# Refining a minibinder against Stage 0 sporulation protein M

The target is Stage 0 sporulation protein M from Bacillaceae.

Target sequence: MWKEFFSSIGIDSVKVDTILEKQTAAPGETVKGRILLEGGQADEPIEKIQVLLYLQYEEVQEYSDFSWHDKHIEEVNIELNRNIKSGEKETIPFSIKLPENSPKTNDKHKWYIRTKVFVDQAVDPEDEDQIIVQ

Starting binder sequence: QSYLALLAILESFSPEQLAEMVEELQREVDERARAAGGGRNREMRVVERRRARLRREFRETSSRDKRERAKIIIAMMALLQ

Predicted complex (target, then binder):
Amino acid sequence: MWKEFFSSIGIDSVKVDTILEKQTAAPGETVKGRILLEGGQADEPIEKIQVLLYLQYEEVQEYSDFSWHDKHIEEVNIELNRNIKSGEKETIPFSIKLPENSPKTNDKHKWYIRTKVFVDQAVDPEDEDQIIVQ
Amino acid sequence: QSYLALLAILESFSPEQLAEMVEELQREVDERARAAGGGRNREMRVVERRRARLRREFRETSSRDKRERAKIIIAMMALLQ
């Protein structure tokens, strides 16, 4: 069923790259970075950018089954409601606070910052970076 | 554009058709990830995590919110490109 539509997926036009000021943070620290946007092949309206700090953790389920869970910790929304022109580059600063009681990074606790660009006319572009909480 | 046309097409599907499509896409993404080395391949671990998140979001989205469900399916299809 889905294969009939595979060729209909348009090429995503906006590219997003998230650059953290550093790859480590202490519990309670404000994480800083910048979001790089690059327009694609056509002008595209962007509604907003969501920066999500989340904790992925491993939980053992019944019958020794494993599952990974994402716990949303903090969220920053940046309203744009404007077009980005083809090939245009834009940089947007952000900061997001890591809670004081954040568990440190280990094999069972992994911290990520996910940036999602909300667009109407394509798959929402995403970028994800690991941050080491220590 | 082709994205909006596909979105409209998927919005016309029944909830059962959309659910079946998600399961097909899940199997295809997982099969490709295994062929590429599975958990030993960092790039494929990222793909598998995103597939799992999208499937979870689909289950959490009301079957009445056809637009959001369709957007999730298209995002899953994009993982196969």

All structures here are computer models, and every effect on binding is predicted from them rather than measured.

## Step 1: E24V, L25M, R49L

Binder Glu24 and Leu25, in helix 2, rest against target Trp2. Arg49, in helix 3, touches target Tyr112 and forms a salt bridge with Glu128. The variant is predicted to bind far worse, with no reliable pose. Losing the charge pair may contribute, though the mutations cannot be separated. The starting design remains the parent sequence.

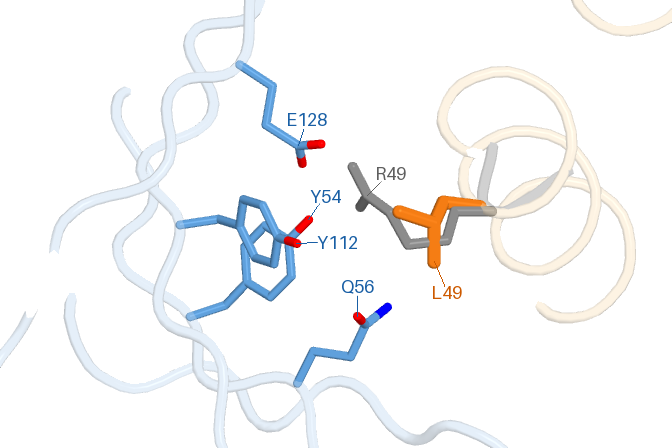
R49L near target Tyr112 and Glu128, with the old side chain gray, the new one orange and target residues blue. These views use one predicted model apiece and draw its polar contacts as dashes; only those that persist from model to model count as bonds in the text.

## Step 2: L6D, R42K, A78S, Q81N

Binder Leu6 touches target Phe5, Arg42 has no steady partner, Ala78 grazes target Ile9 and Val123, and the terminal Gln81 meets target Phe6. This combination is predicted to bind better and becomes the parent sequence.

In a shifted pose, Asp6 meets target Phe6 and Ser78 sits against target Val123, while Lys42 stays free. Asn81 hydrogen-bonds to the target backbone at Ser7 and Ile9 and touches Ile11. Its shorter amide may suit this stretch of backbone.

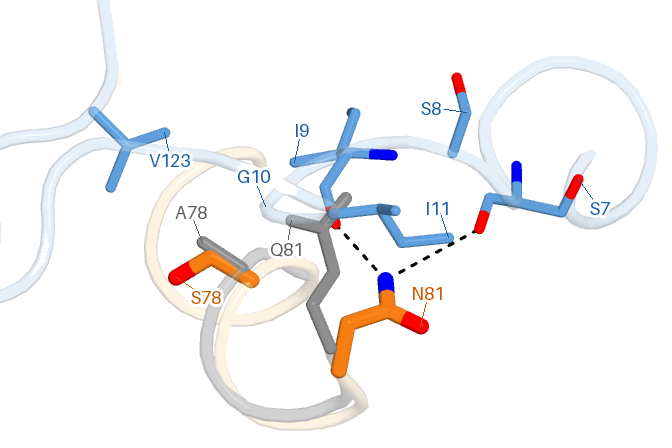
Q81N and A78S with target Ser7, Ile9, Ile11 and Val123.

## Step 3: L4Q, I74W

Binder Leu4 lies against target Gln121, and Ile74, in helix 4, against target Ile9 and Val123. Predicted binding is far worse, and no dependable pose emerges. Tryptophan may be too bulky here, or glutamine may weaken helix 1 packing.

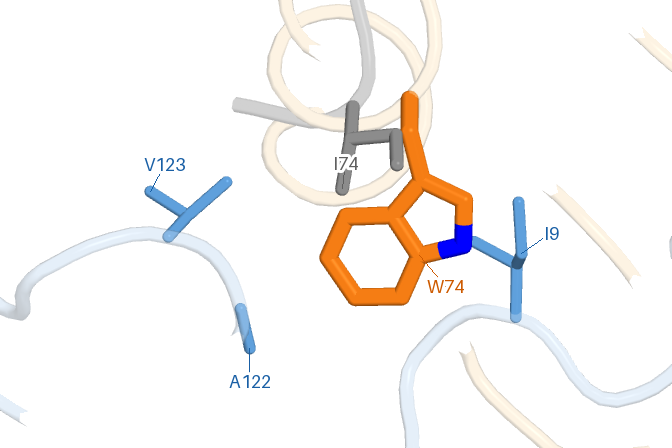
I74W beside target Ile9, Ala122 and Val123.

## Step 4: Q1N, R32M, S78A, N81Q

Binder Gln1 bonds to the backbone of target Phe5, and Arg32 has no regular contact. The other mutations revert Ser78, on target Val123, and the backbone-binding Asn81. The result is predicted to bind worse.

The pose moves, and Asn1 bonds to target Gln121. Ala78 only brushes target Ile9, while Gln81 touches it without the backbone hydrogen bonds, a plausible cost.

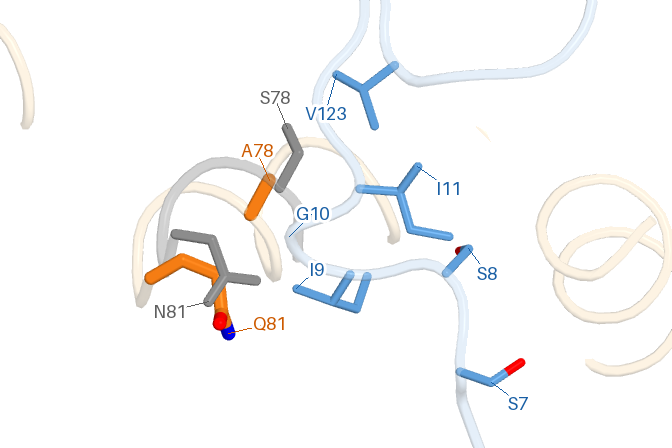
N81Q and S78A with target Ser7, Ile9, Ile11 and Val123.

## Step 5: D6L, V46K, S78A, N81Q

The same two reversions accompany mutations at binder Asp6, on target Phe6, and Val46, on target Glu128. This variant is also predicted to bind worse.

Leu6 reaches target Phe5 and Ile9, Lys46 pairs with target Asp127, and Ala78 still meets target Val123. These contacts apparently cannot offset losing Asn81's hydrogen bonds and helix 1's hold on target Phe6.

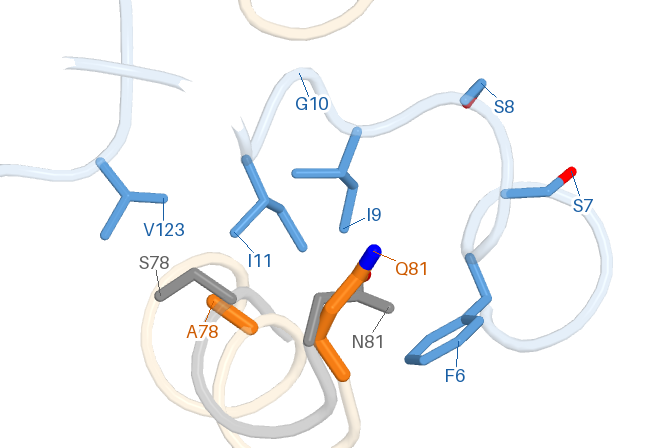
N81Q and S78A near target Phe6, Ser7, Ile9 and Val123.

## Step 6: R49H, A75W

In the parent sequence, Arg49 hydrogen-bonds to target Tyr54 and Gln56 besides engaging Tyr112 and Glu128. Binder Ala75 skims target Val123. The pair is predicted to bind far worse and cannot be placed reliably. Histidine, shorter and mostly neutral, probably cannot replace arginine, and tryptophan may add crowding.

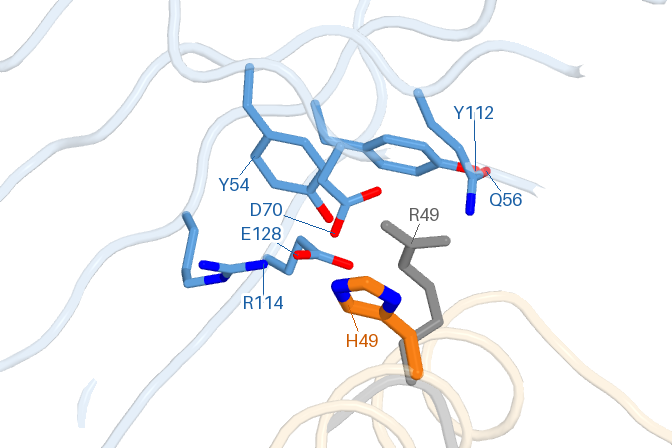
R49H among target Tyr54, Gln56, Tyr112 and Glu128.

## Step 7: Q1S, D6Y, I9M, E31A

Binder Gln1 bonds to the backbone of target Phe5, binder Asp6 and Ile9 share target Phe6, and Glu31 has no steady partner. The prediction is for worse binding.

Tyr6 takes over that backbone bond and touches target Phe5, Phe6 and Ile9, while Met9 keeps its contact. However, binder Ile74 loses target Val123 and Asn81 loses target Ile11, so local gains may cost helix 4 its fit.

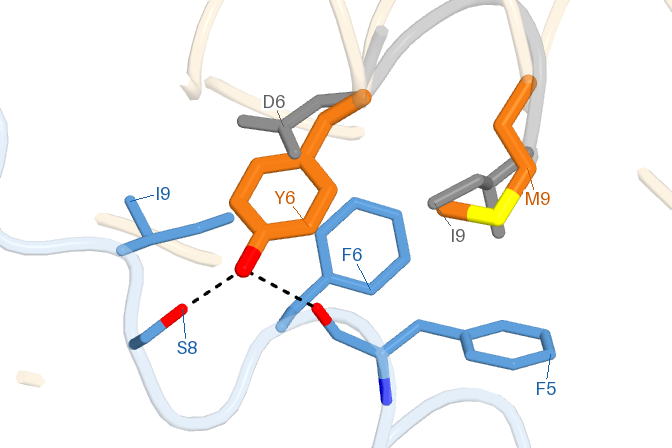
D6Y and I9M with target Phe5, Phe6 and Ile9.

## Step 8: L25F, R53Q

Binder Leu25 contacts target Trp2. Arg53 forms a salt bridge with target Glu126 while lying against the like-charged target Arg114. Modelled binding is far worse, with no trustworthy pose. Any relief of repulsion seems outweighed by the lost salt bridge or the larger side chain at 25.

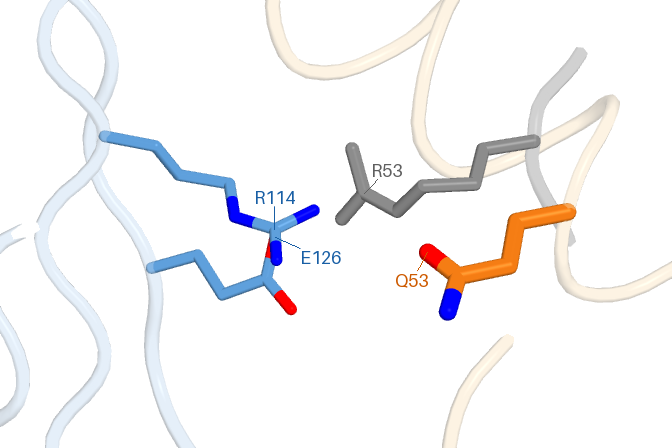
R53Q beside target Arg114 and Glu126.

## Step 9: L25V, V46I, R53Y, S78A

These mutations alter the binder's contacts with target Trp2, Glu128, the Arg114 and Glu126 pair, and Val123, respectively. The variant is predicted to bind far worse, and its placement is uncertain. Valine's shorter reach and tyrosine's lack of charge are both possible causes.

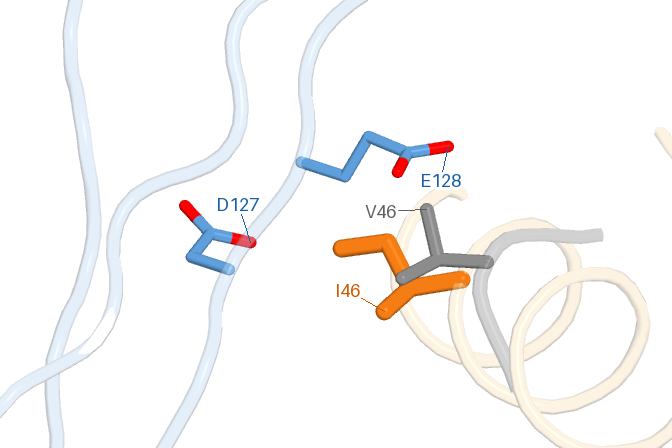
V46I near target Asp127 and Glu128.

## Step 10: Q1S, S2A, E28D, V46T

Binder Gln1 bonds to the target backbone, Ser2 has no stable contact, Glu28 pairs with target Lys3, and Val46 touches target Glu128. The new sequence is predicted to bind worse.

Asp28 keeps the salt bridge, and binder Ala2 and Asp6 engage target Ser7 and Ser8. But Thr46 disengages and helix 4 loses contacts with target Ser7, Ile9 and Val123, which may explain the decline.

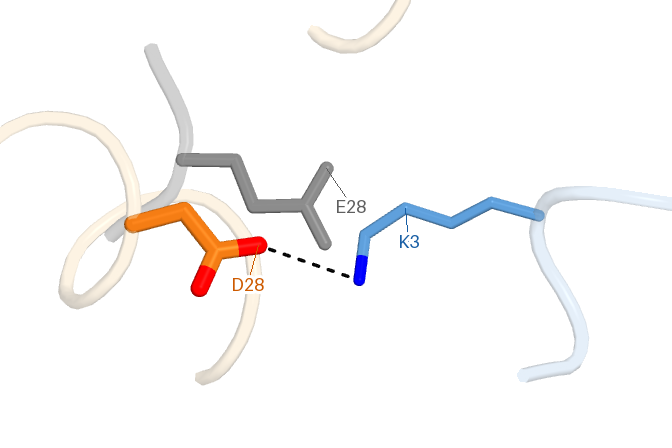
E28D beside target Lys3.

## Step 11: I9M, E48L

Binder Ile9 leans on target Phe6, while Glu48 makes no lasting contact. Binding is predicted to worsen. Met9 turns to target Phe5, and helix 4 loses the same contacts as in step 10. Methionine may disturb how the binder sits, although E48L could also matter.

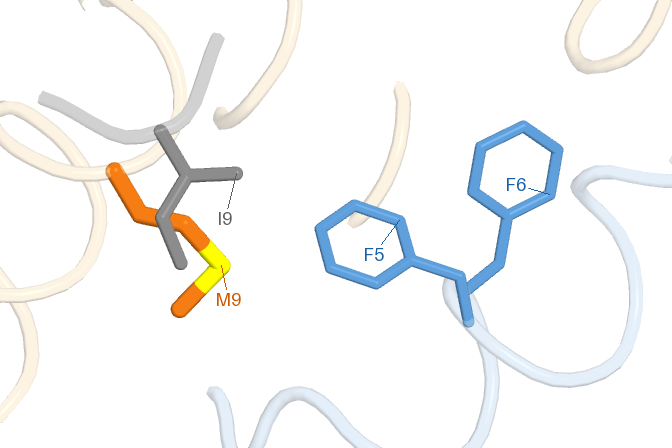
I9M with target Phe5 and Phe6.

## Step 12: Y3F, L10K

In helix 1, binder Tyr3 covers target Gln121 and Ala122, and Leu10 meets target Phe6. This design is predicted to bind far worse and yields no credible pose. Placing a charge in a hydrophobic contact seems the likelier problem, but the missing hydroxyl is not tested alone.

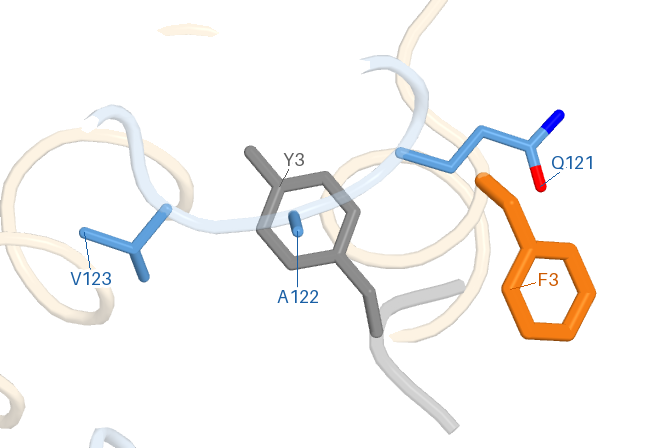
Y3F near target Gln121, Ala122 and Val123.

## Step 13: E24K, R53Y, A75L, N81M

Binder Glu24 and Arg53 form salt bridges with target Lys3 and Glu126, respectively. Ala75 lightly touches target Val123, and Asn81 bonds to the target backbone. Far worse binding is predicted, without a settled pose. The mutations remove the chemistry behind these polar links, and Lys24 may repel target Lys3.

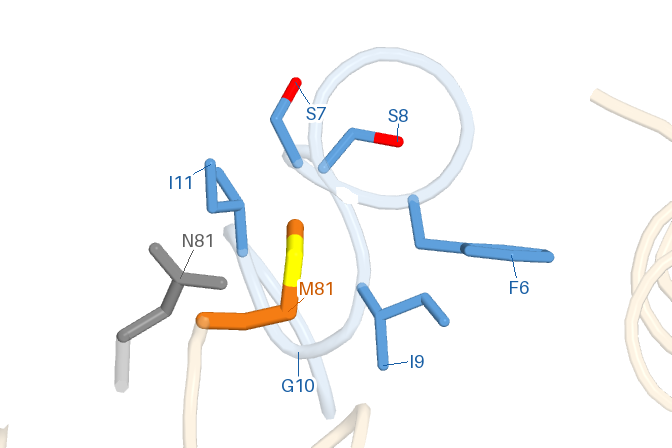
N81M alongside target Ser7, Ile9 and Ile11.

## Step 14: I9Y, M21Y, R53Q, N81M

Binder Ile9 touches target Phe6 and Met21 touches target Trp2, while Arg53 and Asn81 make the polar links just described. The variant is predicted to bind worse.

In a shifted pose, Tyr9, Tyr21 and Met81 meet target Phe5, Trp2 and Phe6, respectively. Gln53 hydrogen-bonds to target Tyr54, Asp70 and Arg114, apparently too little compensation. Since R53Q permits a pose here, L25F may have contributed in step 8.

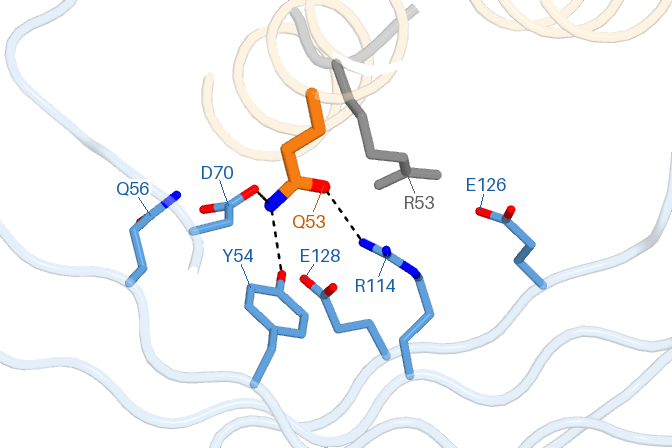
R53Q among target Tyr54, Asp70, Arg114 and Glu126.

## Step 15: Q26S, I74L

Binder Gln26 has no steady partner, and Ile74 contacts target Ile9 and Val123. The pair is predicted to bind better, and both mutations join the parent sequence.

Leu74 now touches target Phe6 and Ile9, and binder Met77 gains target Lys3. Ser26 remains unengaged, so leucine's different branching is the likelier explanation.

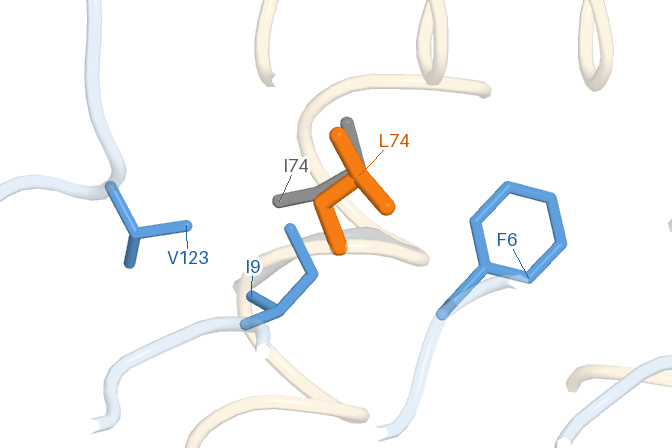
I74L with target Phe6, Ile9 and Val123.

## Step 16: I9F, E28D, V46N

Binder Ile9 rests on target Phe6, Glu28 pairs with target Lys3, and Val46 touches target Glu128. This variant is predicted to bind better, and its mutations are kept.

Phe9 spans target Phe5 and Phe6, whereas methionine and tyrosine reached only one ring at a time. Asn46 hydrogen-bonds to target Asp127 and the Glu128 backbone, and Asp28 preserves its salt bridge. Both aromatic packing and the new hydrogen bonds may help.

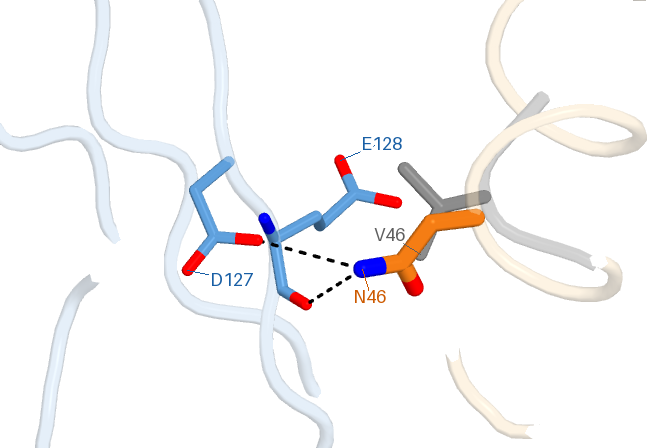
V46N beside target Asp127 and Glu128.

## What the predictions favor

The best design comes from step 16 and is predicted to bind far better than the start. It carries L6D, I9F, Q26S, E28D, R42K, V46N, I74L, A78S and Q81N.

Final binder sequence: QSYLADLAFLESFSPEQLAEMVEELSRDVDERARAAGGGRNKEMRNVERRRARLRREFRETSSRDKRERAKIILAMMSLLN

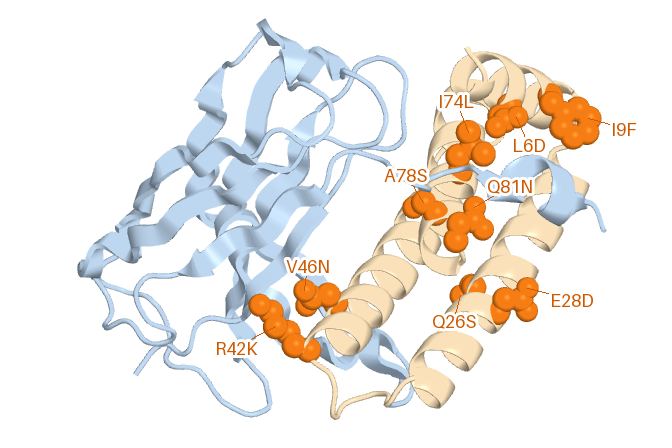
The final complex, with the target pale blue, the binder pale orange and side chains that differ from the start as orange spheres.

The predictions favor hydrophobic cover for target Trp2, Phe5, Phe6 and Ile9, supplied by binder Phe9, Leu10, Met21, Leu25, Leu74 and Met77. Acidic residues at binder positions 24 and 28 pair with target Lys3, and a short amide at 81 bonds to the nearby backbone. Binder Tyr3 and Leu4 cover the target loop around Gln121.

Along the target's acidic strands, the favored side chains are basic or polar. Binder Lys42 pairs with target Asp129, Arg49 with Glu128, Arg50 and Arg53 with Glu126, and Arg56 with Asp70, while Asn46 adds hydrogen bonds.

The predictions disfavor binders that replace Glu24, Leu25, Arg49, Arg53 or Asn81, put a lysine at 10, or add bulk at 74 or 75. Because every step combines mutations, these preferences for single positions remain inferences.